# A nanobody against a Campylobacter coli HNH endonuclease family protein

A loop phenylalanine is the most distinctive residue of this site on the target, an HNH endonuclease family protein from Campylobacter coli. The binder is a nanobody, and numbering runs sequentially along each chain. All structures and binding changes here are computed predictions, with none measured.

Target sequence: MKNTVFVFEDNIIFEINIFEKSNKEDFRYFLDENSNLTKSTKMIIVEAKQNIPSFENFLEVSRNFDSRKTKYILFLYAYVYDDFKQVIDSGSLEVEHILPKQWQNANFNEWDEQSHFEYLENIGNKILLPKKSNIKCIDNFFAKKQIEYSNSNNANLKEVLDLSKRTKNIWTKEDIDNRAQAIYSKMVEFLQG

Starting nanobody: QVQLQESGGGLVQAGGSLRLSCAAAGRTSNIANMGWFRQAPGKEREFVGTMDWIDGDTYYADSVKGRFIISRDNAKNTVYLQMNSLKPEDTAVYYCAATVVDRDELTADQYWGQGTQVTVSS

Backbone model:
């Protein structure tokens, strides 16, 4: 059994047991605060519901997550997005920046130095992608990334396949904002049951 | 291969208007977007605006919103840039650009025109 730790703020650690089966009822989670709390599934869920950050606070905190925390959030969201239909092997996944770090030569929409800085590390600009596909994407423009997102190695990542199939071939500020909102909203929904 | 040919550049006084055209030729069936970039002397090339070729949605740089309008003629594979309320800061070489995506061949490529000069005098 693999334990996945989820963090909404730096001082709160969520411990989630992910079963090998991709079934929502088999997916349990525990919140382990660094304080004098008695650990139980029901008590941890009640505290998570009581400590849900605002969307604005979530955005602020998540842009500063290290790679490990970012992967944990995106991993849970990958399951929630596809309603736990497929088992996802976390061992080979990397964080993909959809708007890339090197952007100027592939800028087919409204990015400038200021807006690129504001959006690059937004959680809505990040998705889990197999290491091989992440390396092939590197800093390519979105339409070129969509070709790699369609690779059969990504078959168990419904989010990636859906990005590959969309007809809109640019990645915009609105896309990032909508994805960040979706990640937050689905995570809150999952915690509330 | 896709070839892009811009036209319509020239000299115009501040406050004036100018319309650029860009015709695409060659293997144009898989054009995904067409749009415009510009490069002023000593500056990096910057995005001006683009049109998604599937649904016609347009996207603009903040510096041109409300003044520049992108439109198209699907039958001619031509994108237009209507530039209104021109300022000296709009002086640049304007480039047409297109993204071509072929999902059967698993390719995505960007094509550029040779550029057309726009000069806005005070």
């Amino acid at each position: 059994m693999k334990n996945t730790v989820f963090v909404f703020e730096d001082n709160i650690i969520f411990e989630i047991n992910i079963f090998e089966k991709s079934n929502k009822e088999d997916f349990r989670y525990f919140l382990d605060e660094n304080s004098n709390l008695t650990k139980s599934t029901k008590m941890i869920i009640v505290e998570a519901k009581q400590n849900i950050p605002s969307f604005e606070n979530f955005l602020e905190v998540s842009r500063n997550f290290d790679s490990r925390k970012t992967k944990y959030i995106l991993f849970l969201y990958a399951y929630v997005y596809d309603d736990f239909k497929q088992v996802i092997d976390s061992g080979s996944l990397e964080v993909e920046h959809i708007l890339p770090k090197q952007w100027q030569n592939a800028n087919f929409n409204e990015w400038d130095e200021q807006s690129h800085f504001e959006y690059l590390e937004n959680i809505g600009n990040k998705i889990l992608l197999p290491k091989k596909s992440n390396i092939k994407c590197i800093d390519n423009f979105f339409a070129k990334k969509q070709i790699e997102y369609s690779n059969s190695n990504n078959a168990n990542l419904k989010e990636v396949l859906d990005l590959s199939k969309r007809t809109k071939n640019i990645w915009t500020k609105e896309d990032i904002d909508n994805r960040a909102q979706a990640i937050y909203s689905k995570m809150v929904e999952f915690l509330q049951g | 291969q896709v070839q892009l040919q811009e036209s319509g550049g020239g000299l115009v006084q501040a406050g004036g208007s100018l319309r650029l055209s860009c015709a695409a030729a060659g293997r144009t069936s898989n054009i995904a977007n067409m749009g415009w970039f510009r490069q002023a002397p000593g500056k990096e090339r910057e995005f001006v605006g683009t049109m998604d070729w599937i649904d016609g949605d347009t996207y603009y740089a903040d510096s041109v919103k409300g003044r520049f309008i992108i439109s198209r003629d699907n039958a001619k594979n031509t994108v237009y840039l209507q530039m209104n309320s021109l300022k000296p800061e709009d002086t640049a070489v304007y480039y047409c650009a297109a993204t071509v995506v072929d999902r059967d061949e698993l390719t995505a490529d960007q094509y550029w025109g040779q550029g057309t000069q726009v000069t806005v005098s005070s």

Every mutation is on the binder, and each variant is built on and compared with the incumbent, the best design so far.

## CDR1 and its partner loops

The first variant has aspartate in place of Asn33, which hydrogen-bonds from CDR1 to target Asn169, and methionine in place of Leu106, which rests against target Ile147 from CDR3. In this model, the pair appears to leave the nanobody far worse at binding. No reliable bound arrangement emerges, so contacts cannot show which mutation is responsible.

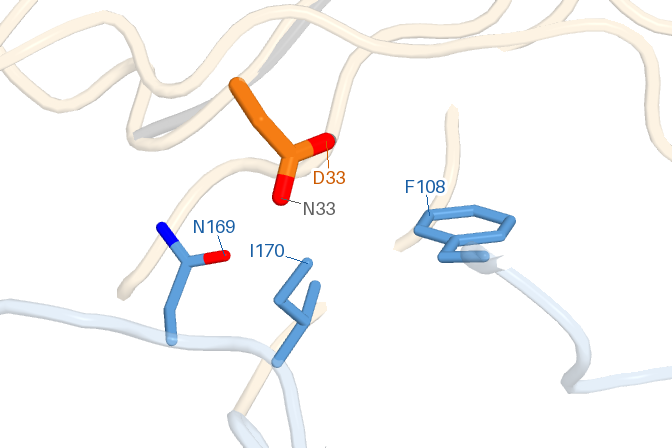
Aspartate (orange) in place of Asn33 (gray), overlaid on the earlier pose, with target Phe108, Asn169 and Ile170 (blue). Each close-up shows one of several predicted models, with close polar atoms joined by dashes; only those that persist from model to model count as bonds in the text.

Next comes valine alone in place of Asn33, the hydrogen-bond partner of target Asn169. Set against the incumbent, its predicted binding is superior, and it is carried forward. Val33 lies against target Phe108 and Ile170, and binder Thr99 now meets target Phe141. A nonpolar side chain probably suits these hydrophobic neighbors well enough to outweigh the lost hydrogen bond.

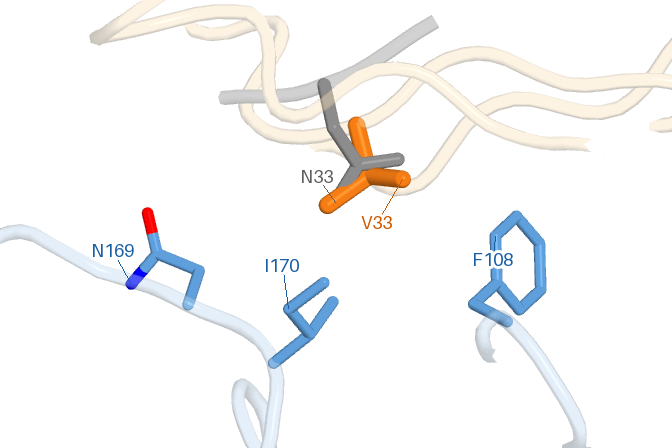
Valine in place of Asn33, with target Phe108, Asn169 and Ile170.

One variant puts valine in place of CDR2's Tyr59, which contacts target Ile170 and Thr172, and threonine in place of Ala108, which contacts target Phe141, Ala143 and Lys144. It also has asparagine in place of Ala98, which grazes target Phe108, and histidine in place of Leu106, which grazes target Ile147 and Ser150. Its computed affinity comes out far behind. The model cannot place it with confidence, and the four effects are inseparable.

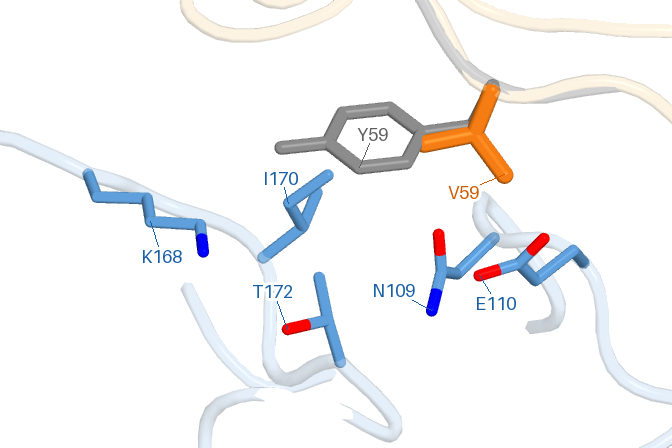
Valine in place of Tyr59, overlaid on the earlier pose, with target Lys168, Ile170 and Thr172.

In CDR3, isoleucine goes in place of Thr99, which touches target Phe141, and arginine in place of Leu106, which skims target Ile147 and Ser150. Applied to the incumbent, the pair is predicted to favor binding, and both mutations stay. Ile99 spans target Phe108 and Phe141, Arg106 hydrogen-bonds to target Ser150 and the Ile147 backbone, and binder Trp112 gains contact with target Phe108. Better covering of the aromatic rings and polar anchoring on the helix may both contribute.

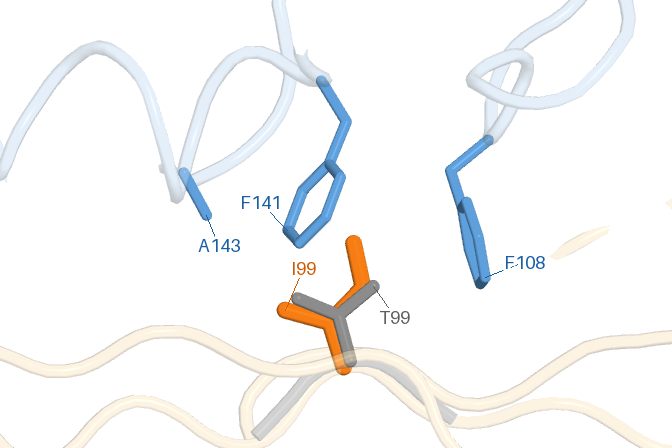
Isoleucine in place of Thr99, with target Phe108, Phe141 and Ala143.

Glycine in place of Asn30 alters a CDR1 position with no lasting target contact. Modelled binding is about the same, and the incumbent stands. Glycine makes no lasting contact either. Binder Asp57 and Tyr59 gain a salt bridge and a hydrogen bond, respectively, to target Lys168, without evident benefit.

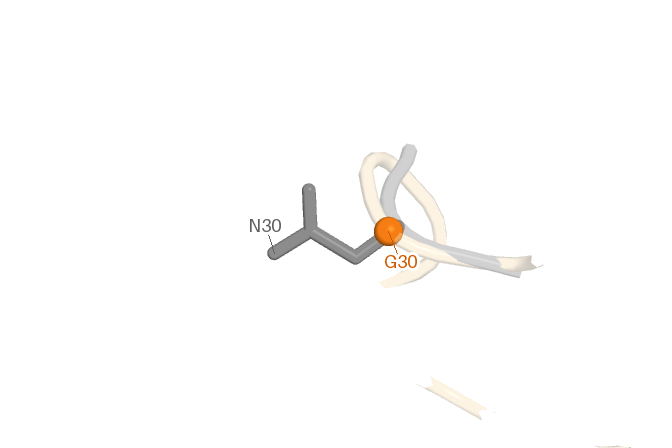
Glycine in place of Asn30, with no target residue near enough to draw.

## The target's Phe108 loop and Ile170

Serine goes in place of Ala97, which sits against target Phe108 at the base of CDR3. This appears to impair predicted binding. Ser97 has no persistent target contact, and binder Trp112 also leaves the ring. A hydroxyl may be poorly accommodated beside this aromatic side chain.

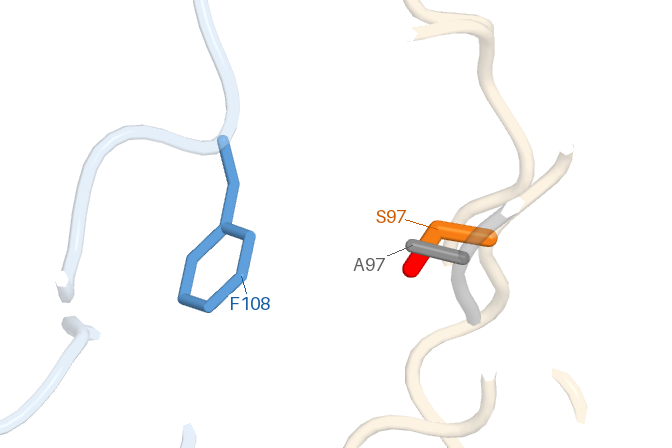
Serine in place of Ala97, with target Phe108.

Histidine in place of Tyr59 changes the ring lying on target Ile170 and Thr172. In this model, it leaves the nanobody worse at binding. His59 hydrogen-bonds to target Glu110 instead, while target Phe108 loses its backbone hydrogen bond with binder Thr50 and its contact with binder Trp112. The smaller, more polar ring seems to trade useful packing for a less valuable interaction.

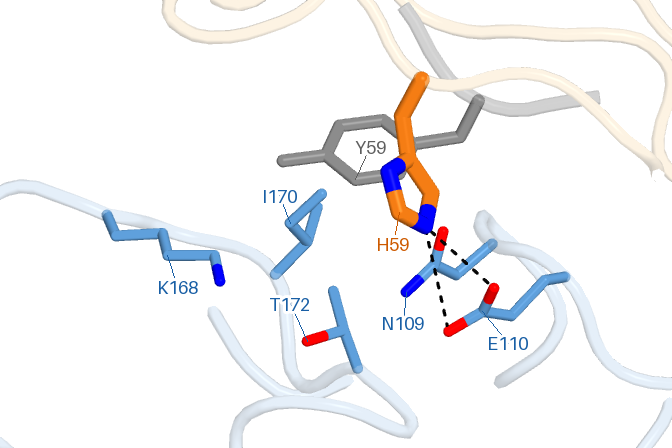
Histidine in place of Tyr59, with target Glu110, Ile170 and Thr172.

## The target helix from Ala143 to Ser150

Glycine in place of Asp52, which brushes target Lys168 from CDR2, comes with valine in place of Ala108, which sits against target Ala143 and Lys144. Set against the incumbent, this variant's predicted binding is far inferior. No dependable complex forms in the model. Valine may crowd the helix, though glycine could also loosen CDR2.

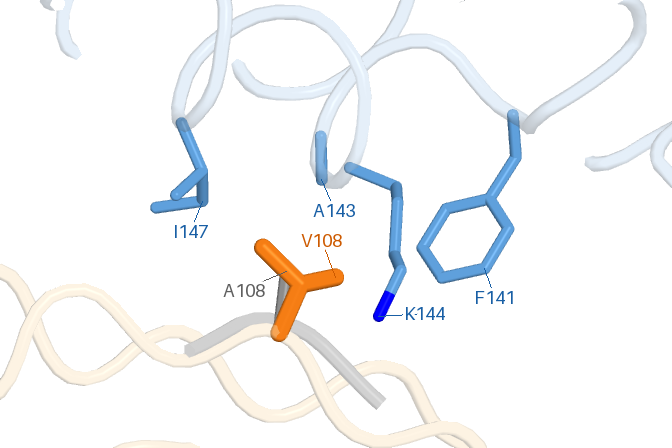
Valine in place of Ala108, overlaid on the earlier pose, with target Ala143, Lys144 and Ile147.

A CDR3 variant has phenylalanine in place of Ala98, methionine in place of Arg103, leucine in place of Arg106 and glycine in place of Ala108. Beforehand, Ala98 grazes target Phe108, Arg103 hydrogen-bonds to the target backbone at Ser164 and Arg166, Arg106 bonds to target Ile147 and Ser150, and Ala108 meets target Ala143 and Lys144. Computed affinity comes out behind. Met103 and Leu106 both settle on target Ile147, while Phe98 and Gly108 make only glancing contacts. Nonpolar packing may not repay the arginines' lost hydrogen bonds, but no mutation is isolated.

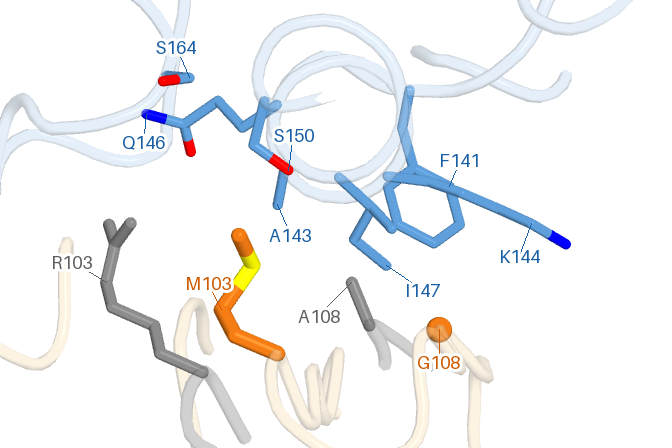
Methionine in place of Arg103 and glycine in place of Ala108, with target Lys144, Ile147 and Ser164.

Asparagine goes in place of Tyr59, which covers target Ile170 and Thr172, and tryptophan in place of Ala108, beside target Ala143 and Lys144. Together they are predicted to disfavor binding heavily. The binder has no trustworthy placement, so crowding by the bulky indole and loss of tyrosine packing remain conjectures.

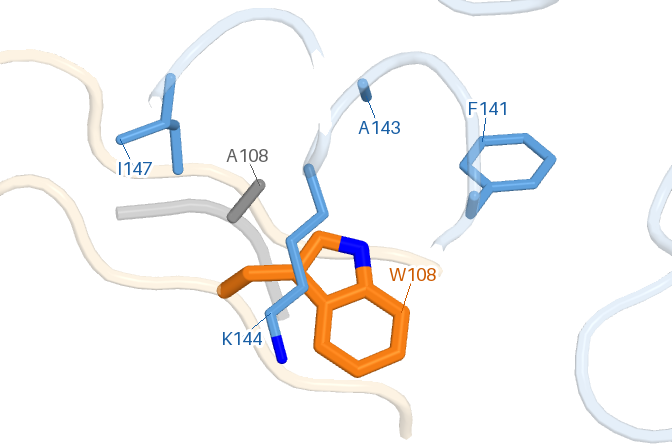
Tryptophan in place of Ala108, with target Phe141, Ala143 and Lys144.

## Around the ring of target Phe108

Alanine in place of Val33, which contacts target Ile170, accompanies leucine in place of Arg106, which hydrogen-bonds to target Ile147 and Ser150. Predicted binding is weaker. Ala33 reaches target Phe108 and Ile170, but Leu106 only brushes the helix, and binder Gln110 and Trp112 lose the Phe108 ring. The missing hydrogen bonds are a plausible cause, although the smaller residue at 33 may contribute.

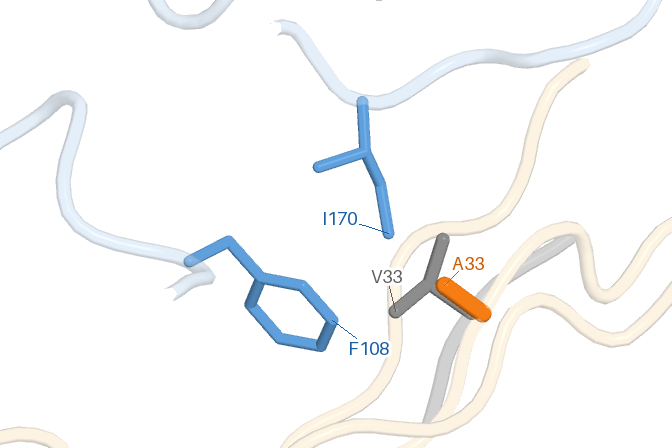
Alanine in place of Val33, with target Phe108 and Ile170.

Isoleucine in place of Ala97 enlarges a side chain already touching target Phe108. It appears to impair modelled binding. Ile97 keeps that contact, but binder Phe37 loses target Asn107 and binder Trp112 loses target Phe108. A new salt bridge from binder Lys65 to target Glu110 does not compensate. The extra bulk probably displaces its neighbors.

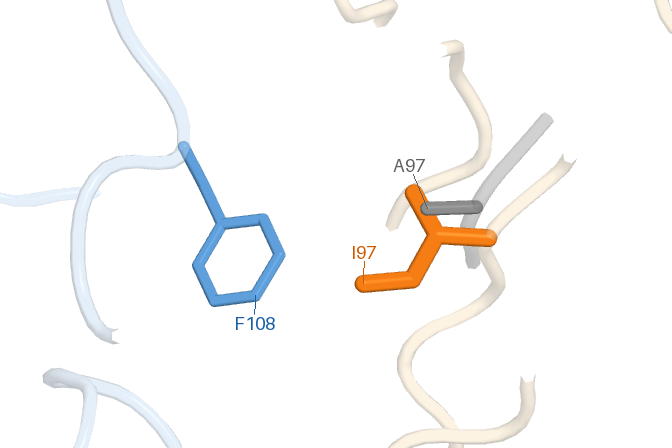
Isoleucine in place of Ala97, with target Phe108.

Glycine goes in place of CDR2's Thr50, which touches target Phe108 and hydrogen-bonds to its backbone, and lysine in place of Thr107, which skims target Ile147. In this model, the nanobody is left worse at binding. Gly50 loses both interactions and binder Trp112 leaves the ring, while Lys107 remains marginal. Losing Thr50 is the likelier cause, though it is not tested alone.

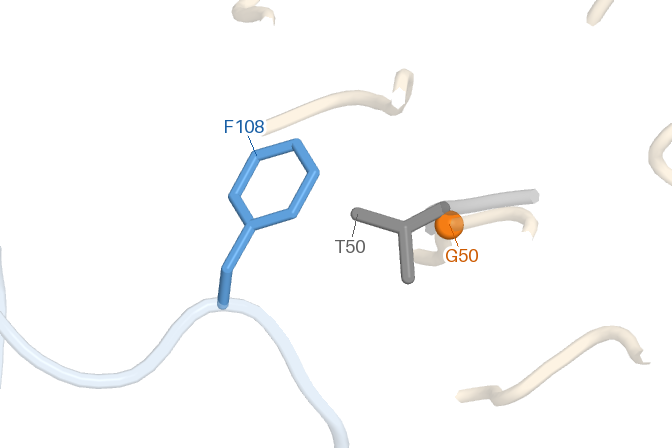
Glycine in place of Thr50, with target Phe108.

## The rim and target Phe141

Glycine in place of Asn30, leucine in place of Ile31 and serine in place of Asp104 alter positions without stable target contacts. With them comes glutamate in place of Gln110, which lies on target Phe108 and Phe141. Against the incumbent, predicted binding is superior, and all four are carried forward. Binder Glu110 retains only target Phe141, and the other three still make no stable contact. Binder Tyr59 gains a hydrogen bond to target Lys168 and binder Arg106 adds packing on target Ile147, but binder Ala97 and Arg103 lose target Phe108 and Arg166, respectively. These mixed changes do not clearly explain the gain.

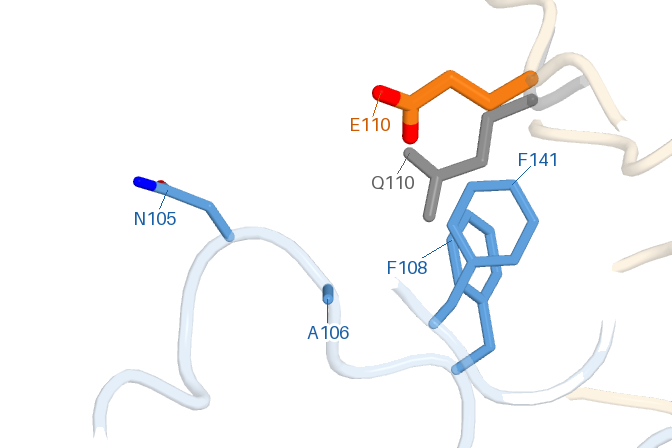
Glutamate in place of Gln110, with target Phe108 and Phe141.

Tryptophan goes in place of Asp55, a CDR2 residue just reaching target Lys168. Computed affinity comes out about even, and the mutation is not kept. Trp55 rests on and hydrogen-bonds to target Thr167, while binder Tyr59 loses its bond to target Lys168. The gain and loss may cancel.

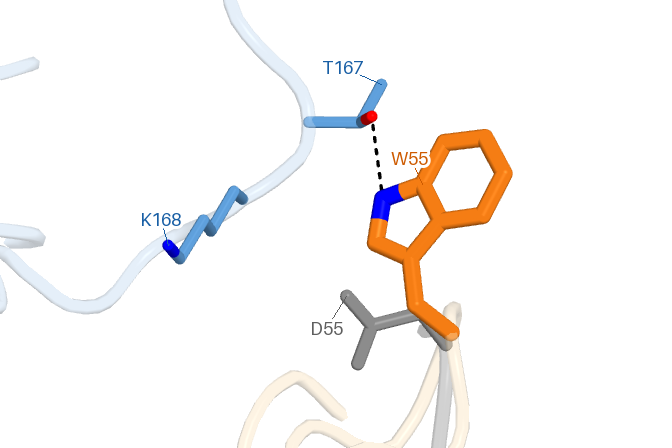
Tryptophan in place of Asp55, with target Thr167 and Lys168.

Valine in place of Ile99 shortens the side chain spanning target Phe108 and Phe141. Applied to the incumbent, it is predicted to disfavor binding. Val99 still touches both rings, so its contact partners alone do not explain the result. With one carbon fewer, it may fill the space less snugly.

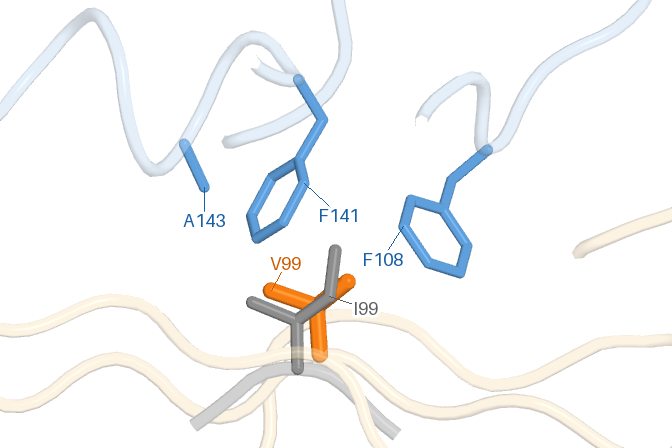
Valine in place of Ile99, with target Phe108, Phe141 and Ala143.

Arginine in place of Ile54, which grazes target Thr167 and Asn169 from CDR2, is paired with leucine in place of Ile99, which contacts both target phenylalanines. Expected binding is weaker. Arg54 lies against target Thr167, while Leu99 keeps target Phe141 but loses Phe108. Leucine's different branching may fit less well, although the arginine could share responsibility.

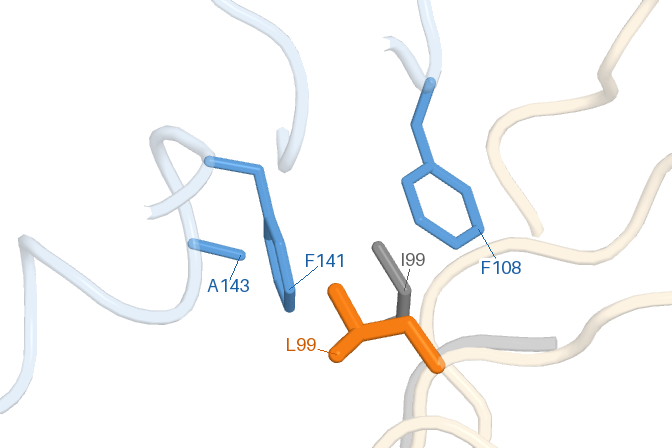
Leucine in place of Ile99, with target Phe108, Phe141 and Ala143.

## The whole interface

The best design carries Gly30, Leu31, Val33, Ile99, Ser104, Arg106 and Glu110. It is predicted to bind far better than the starting nanobody, with moderate confidence in the modelled interface.

Final nanobody: QVQLQESGGGLVQAGGSLRLSCAAAGRTSGLAVMGWFRQAPGKEREFVGTMDWIDGDTYYADSVKGRFIISRDNAKNTVYLQMNSLKPEDTAVYYCAAIVVDRSERTADEYWGQGTQVTVSS

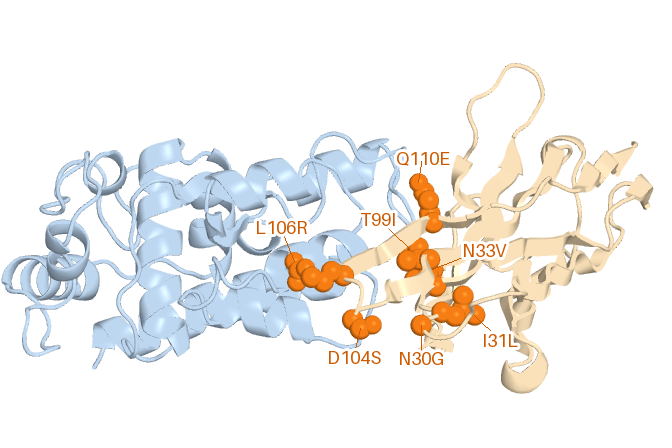
The final complex, with the target pale blue, the binder pale orange and side chains that differ from the start as orange spheres.

The predictions favor a closely fitted nonpolar surface over target Phe108, Phe141 and Ile170. On the binder, that means valine at 33, isoleucine at 99 and tyrosine at 59, with framework Phe37 and Phe47 against the target's Phe108 loop. Around this core, the favored design hydrogen-bonds to the target backbone through Thr50, Asp52, Arg103 and Arg106, although none of these is tested alone.

The predictions also favor keeping alanine at binder position 97, where both a polar and a bulkier residue fare worse. Alanine looks safest at binder position 108 too: every variant enlarging it falls far behind, though always with other mutations present. Shortening Ile99 or exchanging Tyr59 for histidine is best avoided, and extra contacts at target Thr167 or Lys168 do not by themselves promise stronger predicted binding.